Student: The target is a bacterial CHRD domain-containing protein, and the site is a face of beta strands with the loops around it. The binder is a 65-residue minibinder that lays two helices on that face.

Target sequence: MVSAHEVRNFVAVLSGGEEVPAVDTHARGLAEFQLNQDGDELAFRLIVANIEDVVASHIHCGPEGVNGPVVAFLYPGPVVSPNGSLAQGTLTASDVIPRPDSPACPGGISTFDDLIAKMRSGGAYANVHTVINPGGEIRGQVR

Starting binder: MAKRKKKLTKRDIQNIVKDFMEFLMQIMKNNEDDDDDDDNGITKEELKIYVKAFLEFLKEILKDQ

In silico complex, binder last:
Amino acid sequence: MVSAHEVRNFVAVLSGGEEVPAVDTHARGLAEFQLNQDGDELAFRLIVANIEDVVASHIHCGPEGVNGPVVAFLYPGPVVSPNGSLAQGTLTASDVIPRPDSPACPGGISTFDDLIAKMRSGGAYANVHTVINPGGEIRGQVR
Amino acid sequence: MAKRKKKLTKRDIQNIVKDFMEFLMQIMKNNEDDDDDDDNGITKEELKIYVKAFLEFLKEILKDQ
Repeated sequence: MVSAHEVRNFVAVLSGGEEVPAVDTHARGLAEFQLNQDGDELAFRLIVANIEDVVASHIHCGPEGVNGPVVAFLYPGPVVSPNGSLAQGTLTASDVIPRPDSPACPGGISTFDDLIAKMRSGGAYANVHTVINPGGEIRGQVR
Repeated sequence: MAKRKKKLTKRDIQNIVKDFMEFLMQIMKNNEDDDDDDDNGITKEELKIYVKAFLEFLKEILKDQ
């Protein structure tokens, strides 16, 4: 058995170029995540810059280059235009939005552990939606 | 009627750095009450993940100025 350090720390660097299709924008974001040692709480902070009229932000299921379903909220509203912190909090099992198996979400997500597994495998991304770009203005794969 | 653009000020950058530093300090503070700091604390390697991503983000926002 090969023992490997369990990844508990994740980041996503969000840009318009990562959207599908790409969005021409100067907006940028940084999402930071830390799973606690017990594996049941995921702390996060989302910082944005050069962005207008943010309506929501989420974690989505989906490999790089593939649009997929929302699996957790990071910011539910109201509409804001910040330079700096957009949201921070802690996700638990009750925050997971279950999704069935699909090409964008292979194996689906039913549990908090399923969400973490997607984040570890490159199967999840962070996204920020705006009034002008309701499908997303900036996106970054969780890594 | 140009698309509204929000330009970064020096104060905005200072606040972005402050927000990032507050996140790091909160993580480290949450682990101070445990005698077993290595079990509950952030390692240097874990800290580097956040710092590297932040510097990448900062480079990107400054490049657009």

How are swaps in the binder judged?

Tutor: Each effect reflects how a prediction model rates the interface, so structures and outcomes alike are computed, not measured. Every variant is compared with the working design, meaning the best one so far.

Student: What about glutamate in place of Lys6 and tyrosine in place of Phe20? Lys6, in a loop, hydrogen-bonds to the backbone of target Ser81, and Phe20, in helix 1, rests against target Glu32.

Tutor: The predicted effect is negative. Glu6 loses that bond and only grazes target Asn50 and Glu52, while Tyr20 still rests on Glu32. The lost bond may matter, but either swap could be responsible.

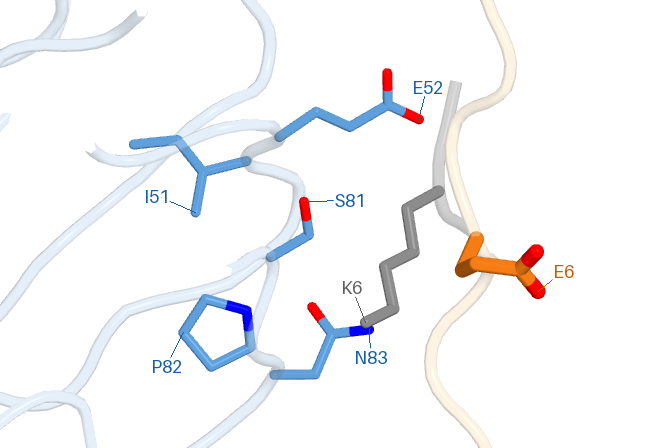
Glutamate in place of Lys6 near target Glu52 and Ser81, with the old side chain gray, the new one orange and target residues blue. Throughout, dashed lines are the polar contacts of just the one model drawn; some don't hold up in repeat predictions, and the text doesn't count them.

Student: And glycine in place of loop residue Asn40, with phenylalanine in place of Ile49 in helix 2? Asn40 just brushes target Gln37, as Ile49 does target Asn9 and Val11.

Tutor: Here the predicted effect is positive, and both swaps enter the working design. Phe49 lies across target Asn9, Phe10 and Val11, and the Gly40 backbone hydrogen-bonds to target Arg8. The ring probably covers the strand more fully, though glycine's flexibility may also contribute.

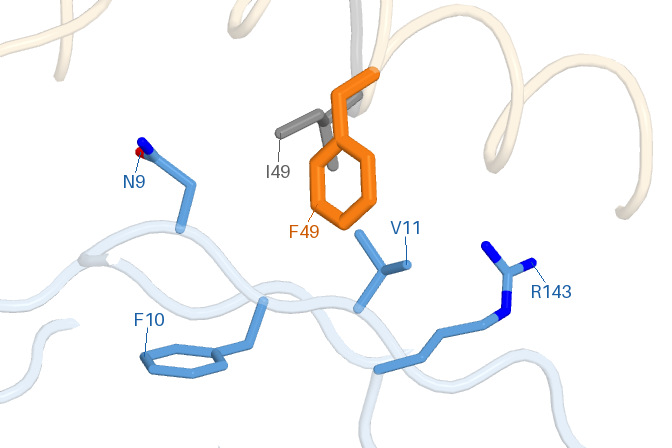
Phenylalanine in place of Ile49, beside target Asn9, Phe10 and Val11.

Student: What about phenylalanine in place of Leu8 and aspartate in place of Glu56? Leu8, in a loop, nestles against target Ala49, Asn50 and Asn83. Glu56, in helix 2, touches target Val13 and forms a salt bridge with target Arg143.

Tutor: That pair has a strongly negative predicted effect. Asp56 has no stable contact, Phe8 loses Asn50, and binder Asp12 lets go of Asn83. The shorter acid may fall short of its partner, and the ring may disturb its neighbors.

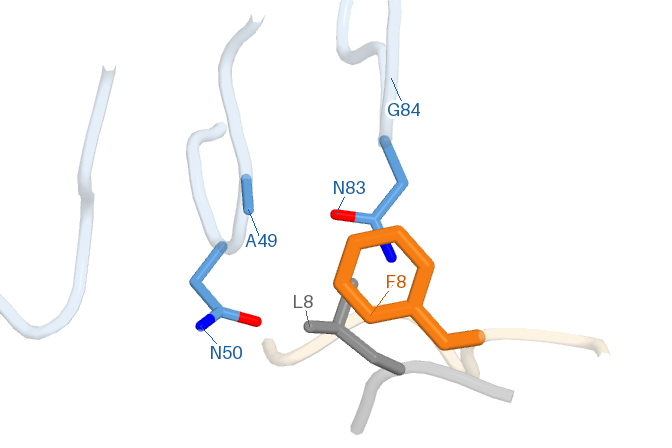
Phenylalanine in place of Leu8, near target Ala49, Asn50 and Asn83.

Student: Ile16, in helix 1, sits against target Ile47 and Gly84. What does phenylalanine do in its place?

Tutor: The predicted effect is neutral, so Ile16 stays. The ring meets target Ala49, Asn83 and Gly84, while binder Ile61 loses its contact with Ala49. It seems to trade one patch of packing for another.

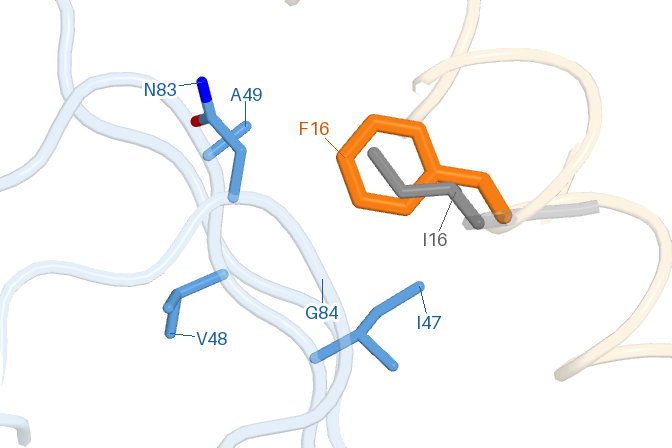
Phenylalanine in place of Ile16, among target Ile47, Ala49, Asn83 and Gly84.

Student: And histidine in place of Phe20, the ring resting on target Glu32?

Tutor: Its predicted effect is positive, and His20 joins the working design. It hydrogen-bonds to Glu32. Histidine keeps a flat ring but adds a nitrogen donor, which probably suits a carboxylate better than a nonpolar ring does.

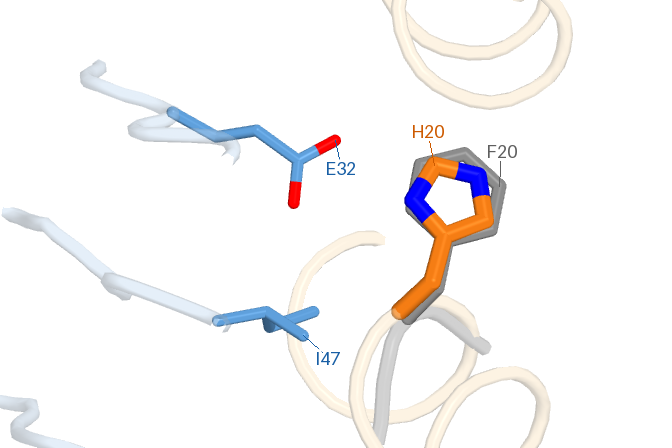
Histidine in place of Phe20, with target Glu32 and Ile47.

Student: What about glutamine in place of Met1 and phenylalanine in place of Tyr50? Met1 has no lasting contact. Tyr50, in helix 2, lies on target Asn9, Val11 and Glu32, and hydrogen-bonds to Asn9 and the backbone of target Phe33.

Tutor: The prediction is essentially unchanged, and neither is kept. Phe50 gives up both bonds but retains the packing and extends it to Phe33, while binder Asn31 gains a hydrogen bond to target Gln34. The hydroxyl appears dispensable.

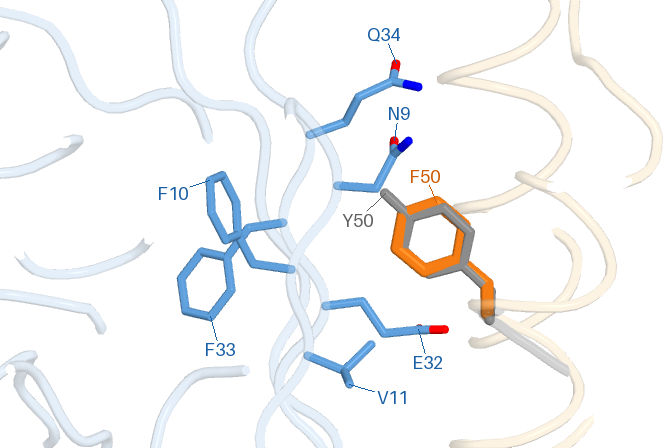
Phenylalanine in place of Tyr50, near target Asn9, Val11, Glu32 and Phe33.

Student: Suppose serine goes in place of Lys3 and glutamate in place of Gln26. Lys3, in the opening loop, has no regular partner, and Gln26, in helix 1, skims target Ala43.

Tutor: The predicted effect is strongly negative. Neither new residue holds a contact, so the contacts do little to explain it. Both swaps make the binder more negatively charged, but a role for that is only a guess.

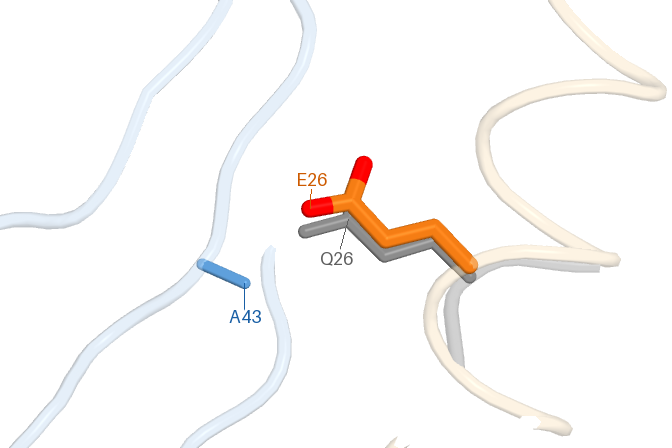
Glutamate in place of Gln26, near target Ala43.

Student: What if those same two swaps come with leucine in place of Lys5, a loop residue that grazes target His26?

Tutor: Against the working design the predicted effect is negative, though less severe. None of the three new residues settles on the target. Binder Asn31 bonds to target Gln34, but the cause of the loss remains unclear.

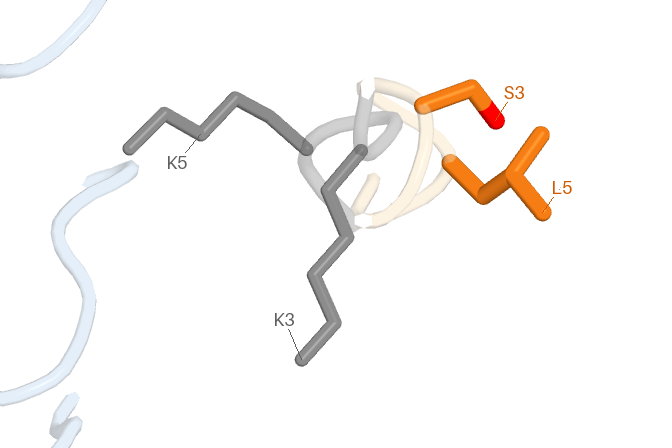
Leucine in place of Lys5 and serine in place of Lys3, with the old binder laid onto the new pose.

Student: How about serine in place of Glu22 and glutamine in place of Phe57? Glu22, in helix 1, forms a salt bridge with target Arg45. Phe57, in helix 2, covers target Arg28, Gly29, Leu30 and Ile47.

Tutor: A large negative effect is predicted. Ser22 hardly reaches Arg45. Gln57 hydrogen-bonds to the backbone of target Leu14 and Gly29 but leaves Leu30 and Ile47, and binder Glu56 loses its salt bridge. The new bonds probably cannot repay the lost hydrophobic packing and charge pairing.

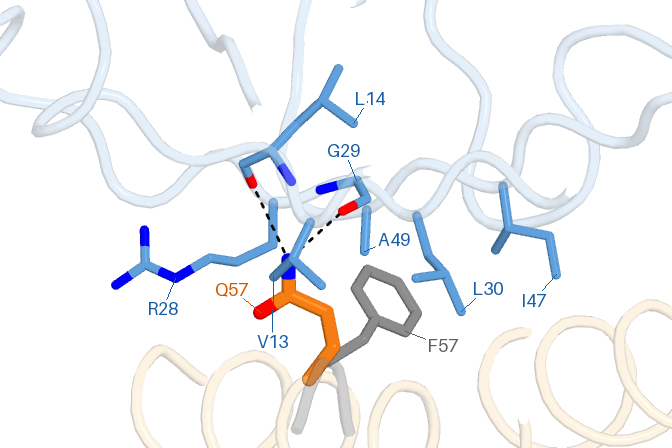
Glutamine in place of Phe57, among target Leu14, Arg28, Gly29, Leu30 and Ile47.

Student: And glutamine in place of Phe23? That helix 1 ring spans target Glu32, Phe33, Phe44 and Arg45.

Tutor: This swap's predicted effect is negative. Gln23 hydrogen-bonds to Glu32 and Arg45 but loses both target phenylalanines, and binder Ile16 and Asp19 come off target Ile47. Despite the charged residues nearby, this spot seems to prefer a broad nonpolar surface.

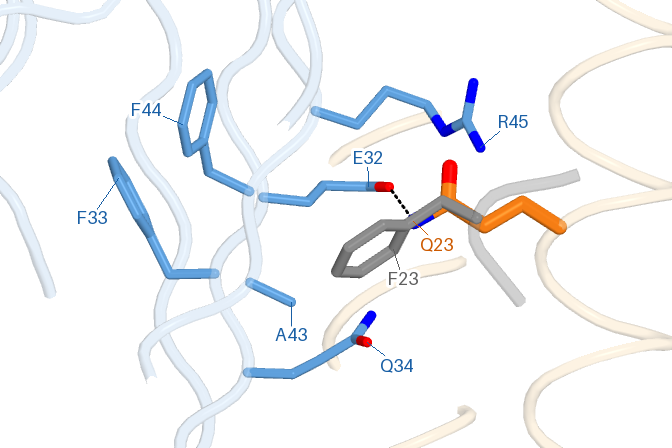
Glutamine in place of Phe23, with target Glu32, Phe33, Phe44 and Arg45.

Student: What about serine in place of Lys3, leucine in place of Lys5 and serine in place of Glu46? The lysines touch little. Glu46, in helix 2, pairs with target Arg8 and both leans on and hydrogen-bonds to target Asn9.

Tutor: Together they have a negative predicted effect. Leu5 now rests on target His26, and Ser46 keeps a bond to Asn9, but the Arg8 salt bridge is gone. That loss is a plausible cause, although this variant doesn't isolate it.

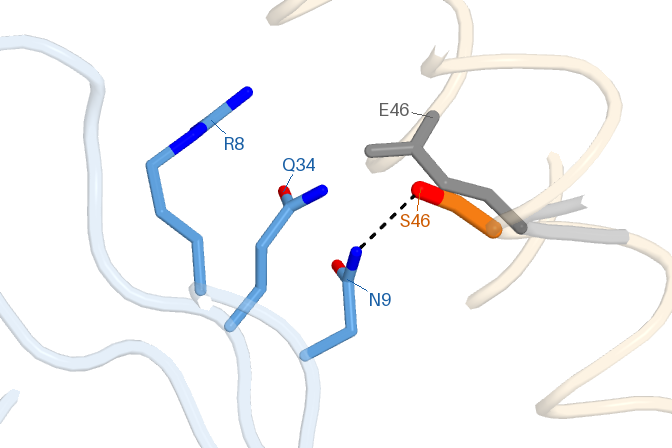
Serine in place of Glu46, near target Arg8 and Asn9.

Student: What does aspartate in place of Glu56 do alone? The glutamate forms the salt bridge with target Arg143.

Tutor: The predicted effect is strongly negative. Asp56 keeps no stable contact. It has the same charge but is one methylene shorter, so reach appears to be what matters. This swap could also account for the earlier loss alongside Phe8.

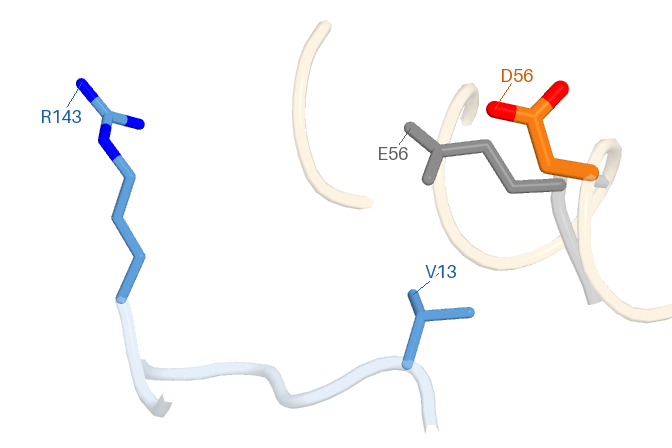
Aspartate in place of Glu56, with target Val13 and Arg143.

Student: And glutamine in place of Met1 with arginine in place of Lys6? Met1 has no fixed partner, and Lys6 now only brushes target Asn50 and Glu52.

Tutor: The predicted effect is neutral, and the working design stands. Arg6 brushes the same residues, Gln1 grazes target Ile132, and binder Asn31 bonds to target Gln34. Such glancing loop contacts probably contribute little.

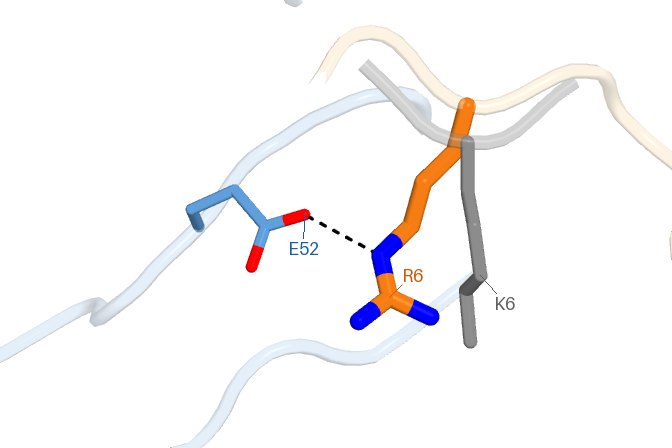
Arginine in place of Lys6, near target Glu52.

Student: His20 hydrogen-bonds to target Glu32. What happens with tyrosine in its place?

Tutor: The effect is predicted to be strongly negative. Tyr20 presses on target Leu30 and Glu32 without that bond. Binder Glu22 also loses its salt bridge, while binder Asp19 and Phe49 lose some packing. The longer side chain may put its donor in the wrong place and shift the helices.

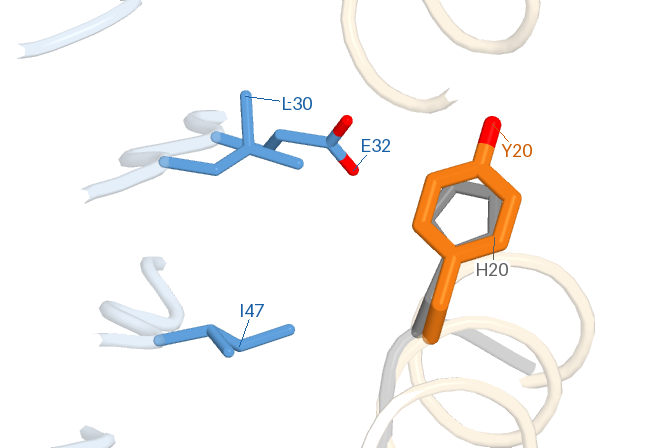
Tyrosine in place of His20, beside target Leu30, Glu32 and Ile47.

Student: What about tryptophan in place of Phe54, aspartate in place of Glu56 and leucine in place of Asp64, all in helix 2? Phe54 touches target Leu30, Glu56 pairs with target Arg143, and Asp64 rests on and hydrogen-bonds to target His26.

Tutor: This variant has a large negative predicted effect. Trp54 and Leu64 keep the packing, but the His26 bond and Arg143 bridge vanish, and binder Glu46 leaves target Asn9. Asp56 alone does comparable harm, so the other swaps can't be judged.

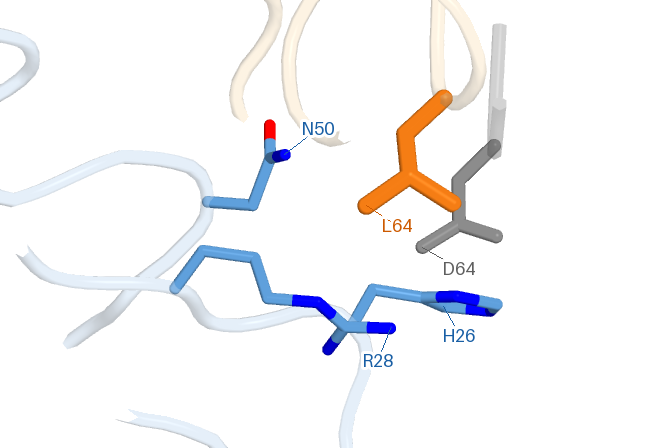
Leucine in place of Asp64, near target His26 and Arg28.

Student: And methionine in place of Lys3, glutamate in place of Asp12 and lysine in place of Phe49? Lys3 has no partner, Asp12 in helix 1 hydrogen-bonds to target Asn83, and Phe49 covers target Asn9, Phe10 and Val11.

Tutor: Their predicted effect is strongly negative. Met3 stays free and Glu12 keeps the Asn83 bond. Lys49 bonds to the backbone of target Asn9 and Arg143 but packs only against Val11, and binder Asp19 loses contacts. Losing the ring is the likeliest cause, though it isn't tested alone.

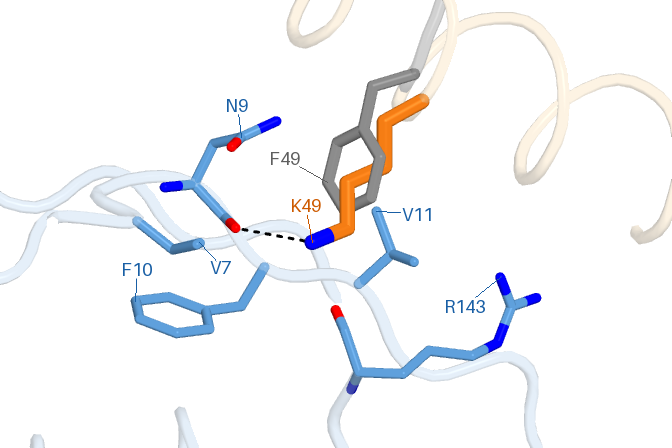
Lysine in place of Phe49, with target Asn9, Phe10, Val11 and Arg143.

Student: What about alanine in place of Asp19, glutamate in place of Asp38 and phenylalanine in place of Tyr50? Asp19, in helix 1, touches target Ile47 and Ser85, with hydrogen bonds from its own backbone to target Arg45 and to the backbone of Ser85. Loop residue Asp38 has no partner, and Tyr50 still bonds to target Asn9 and Phe33.

Tutor: The predicted effect is positive, and all three enter the working design. Ala19 keeps the packing without the bonds, Glu38 stays free, and Phe50 lies on target Asn9, Val11, Glu32 and Phe33. Binder Asn31 bonds to target Gln34. Alanine favors helices and may suit nonpolar Ile47 better than an acid does, but no single swap can take the credit.

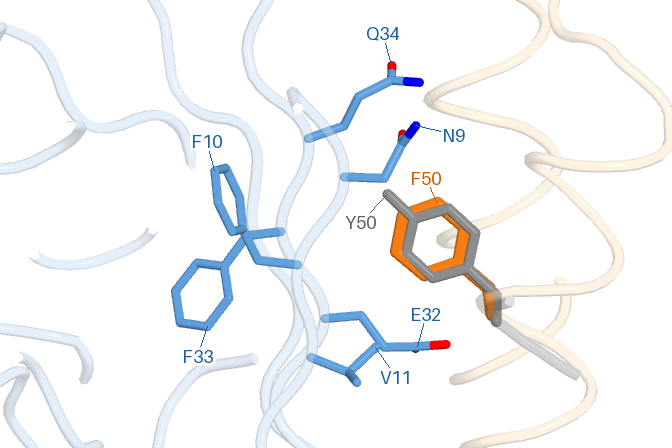
Phenylalanine in place of Tyr50, among target Asn9, Val11, Glu32, Phe33 and Gln34.

Student: Which design is best overall?

Tutor: That one, whose predicted effect relative to the start is strongly positive. It carries Ala19, His20, Glu38, Gly40, Phe49 and Phe50.

Its sequence: MAKRKKKLTKRDIQNIVKAHMEFLMQIMKNNEDDDDDEDGGITKEELKFFVKAFLEFLKEILKDQ

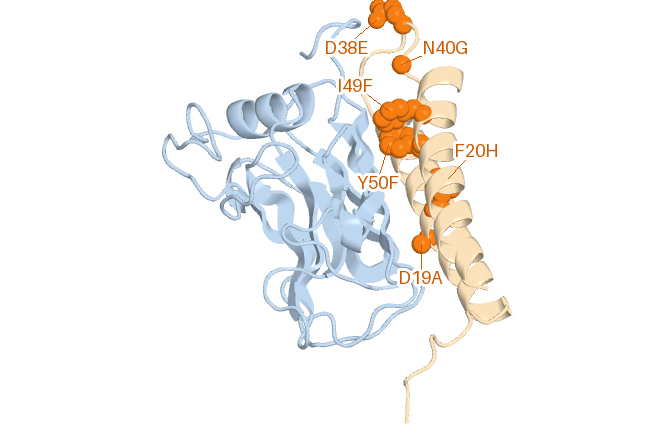
The whole final complex, with the target pale blue, the binder pale orange and side chains that differ from the start as orange spheres.

Student: So what does this target want from a binder?

Tutor: The predictions favor aromatic rings across the strands: binder Phe23 on target Phe33 and Phe44, binder Phe49 and Phe50 around target Val11, and binder Phe57 on target Leu30 and Ile47. Tyrosine also seems acceptable at position 50, and a small alanine fits at 19. At position 20 they favor histidine, which bonds to target Glu32, over phenylalanine or tyrosine.

They also favor acids long enough to reach the target's arginines. The clearest case is binder Glu56 with Arg143, while the evidence for binder Glu22 with Arg45 and binder Glu46 with Arg8 comes from combined changes. They disfavor shortening those acids or replacing the rings at 23, 49 and 57 with polar side chains, even when new hydrogen bonds form.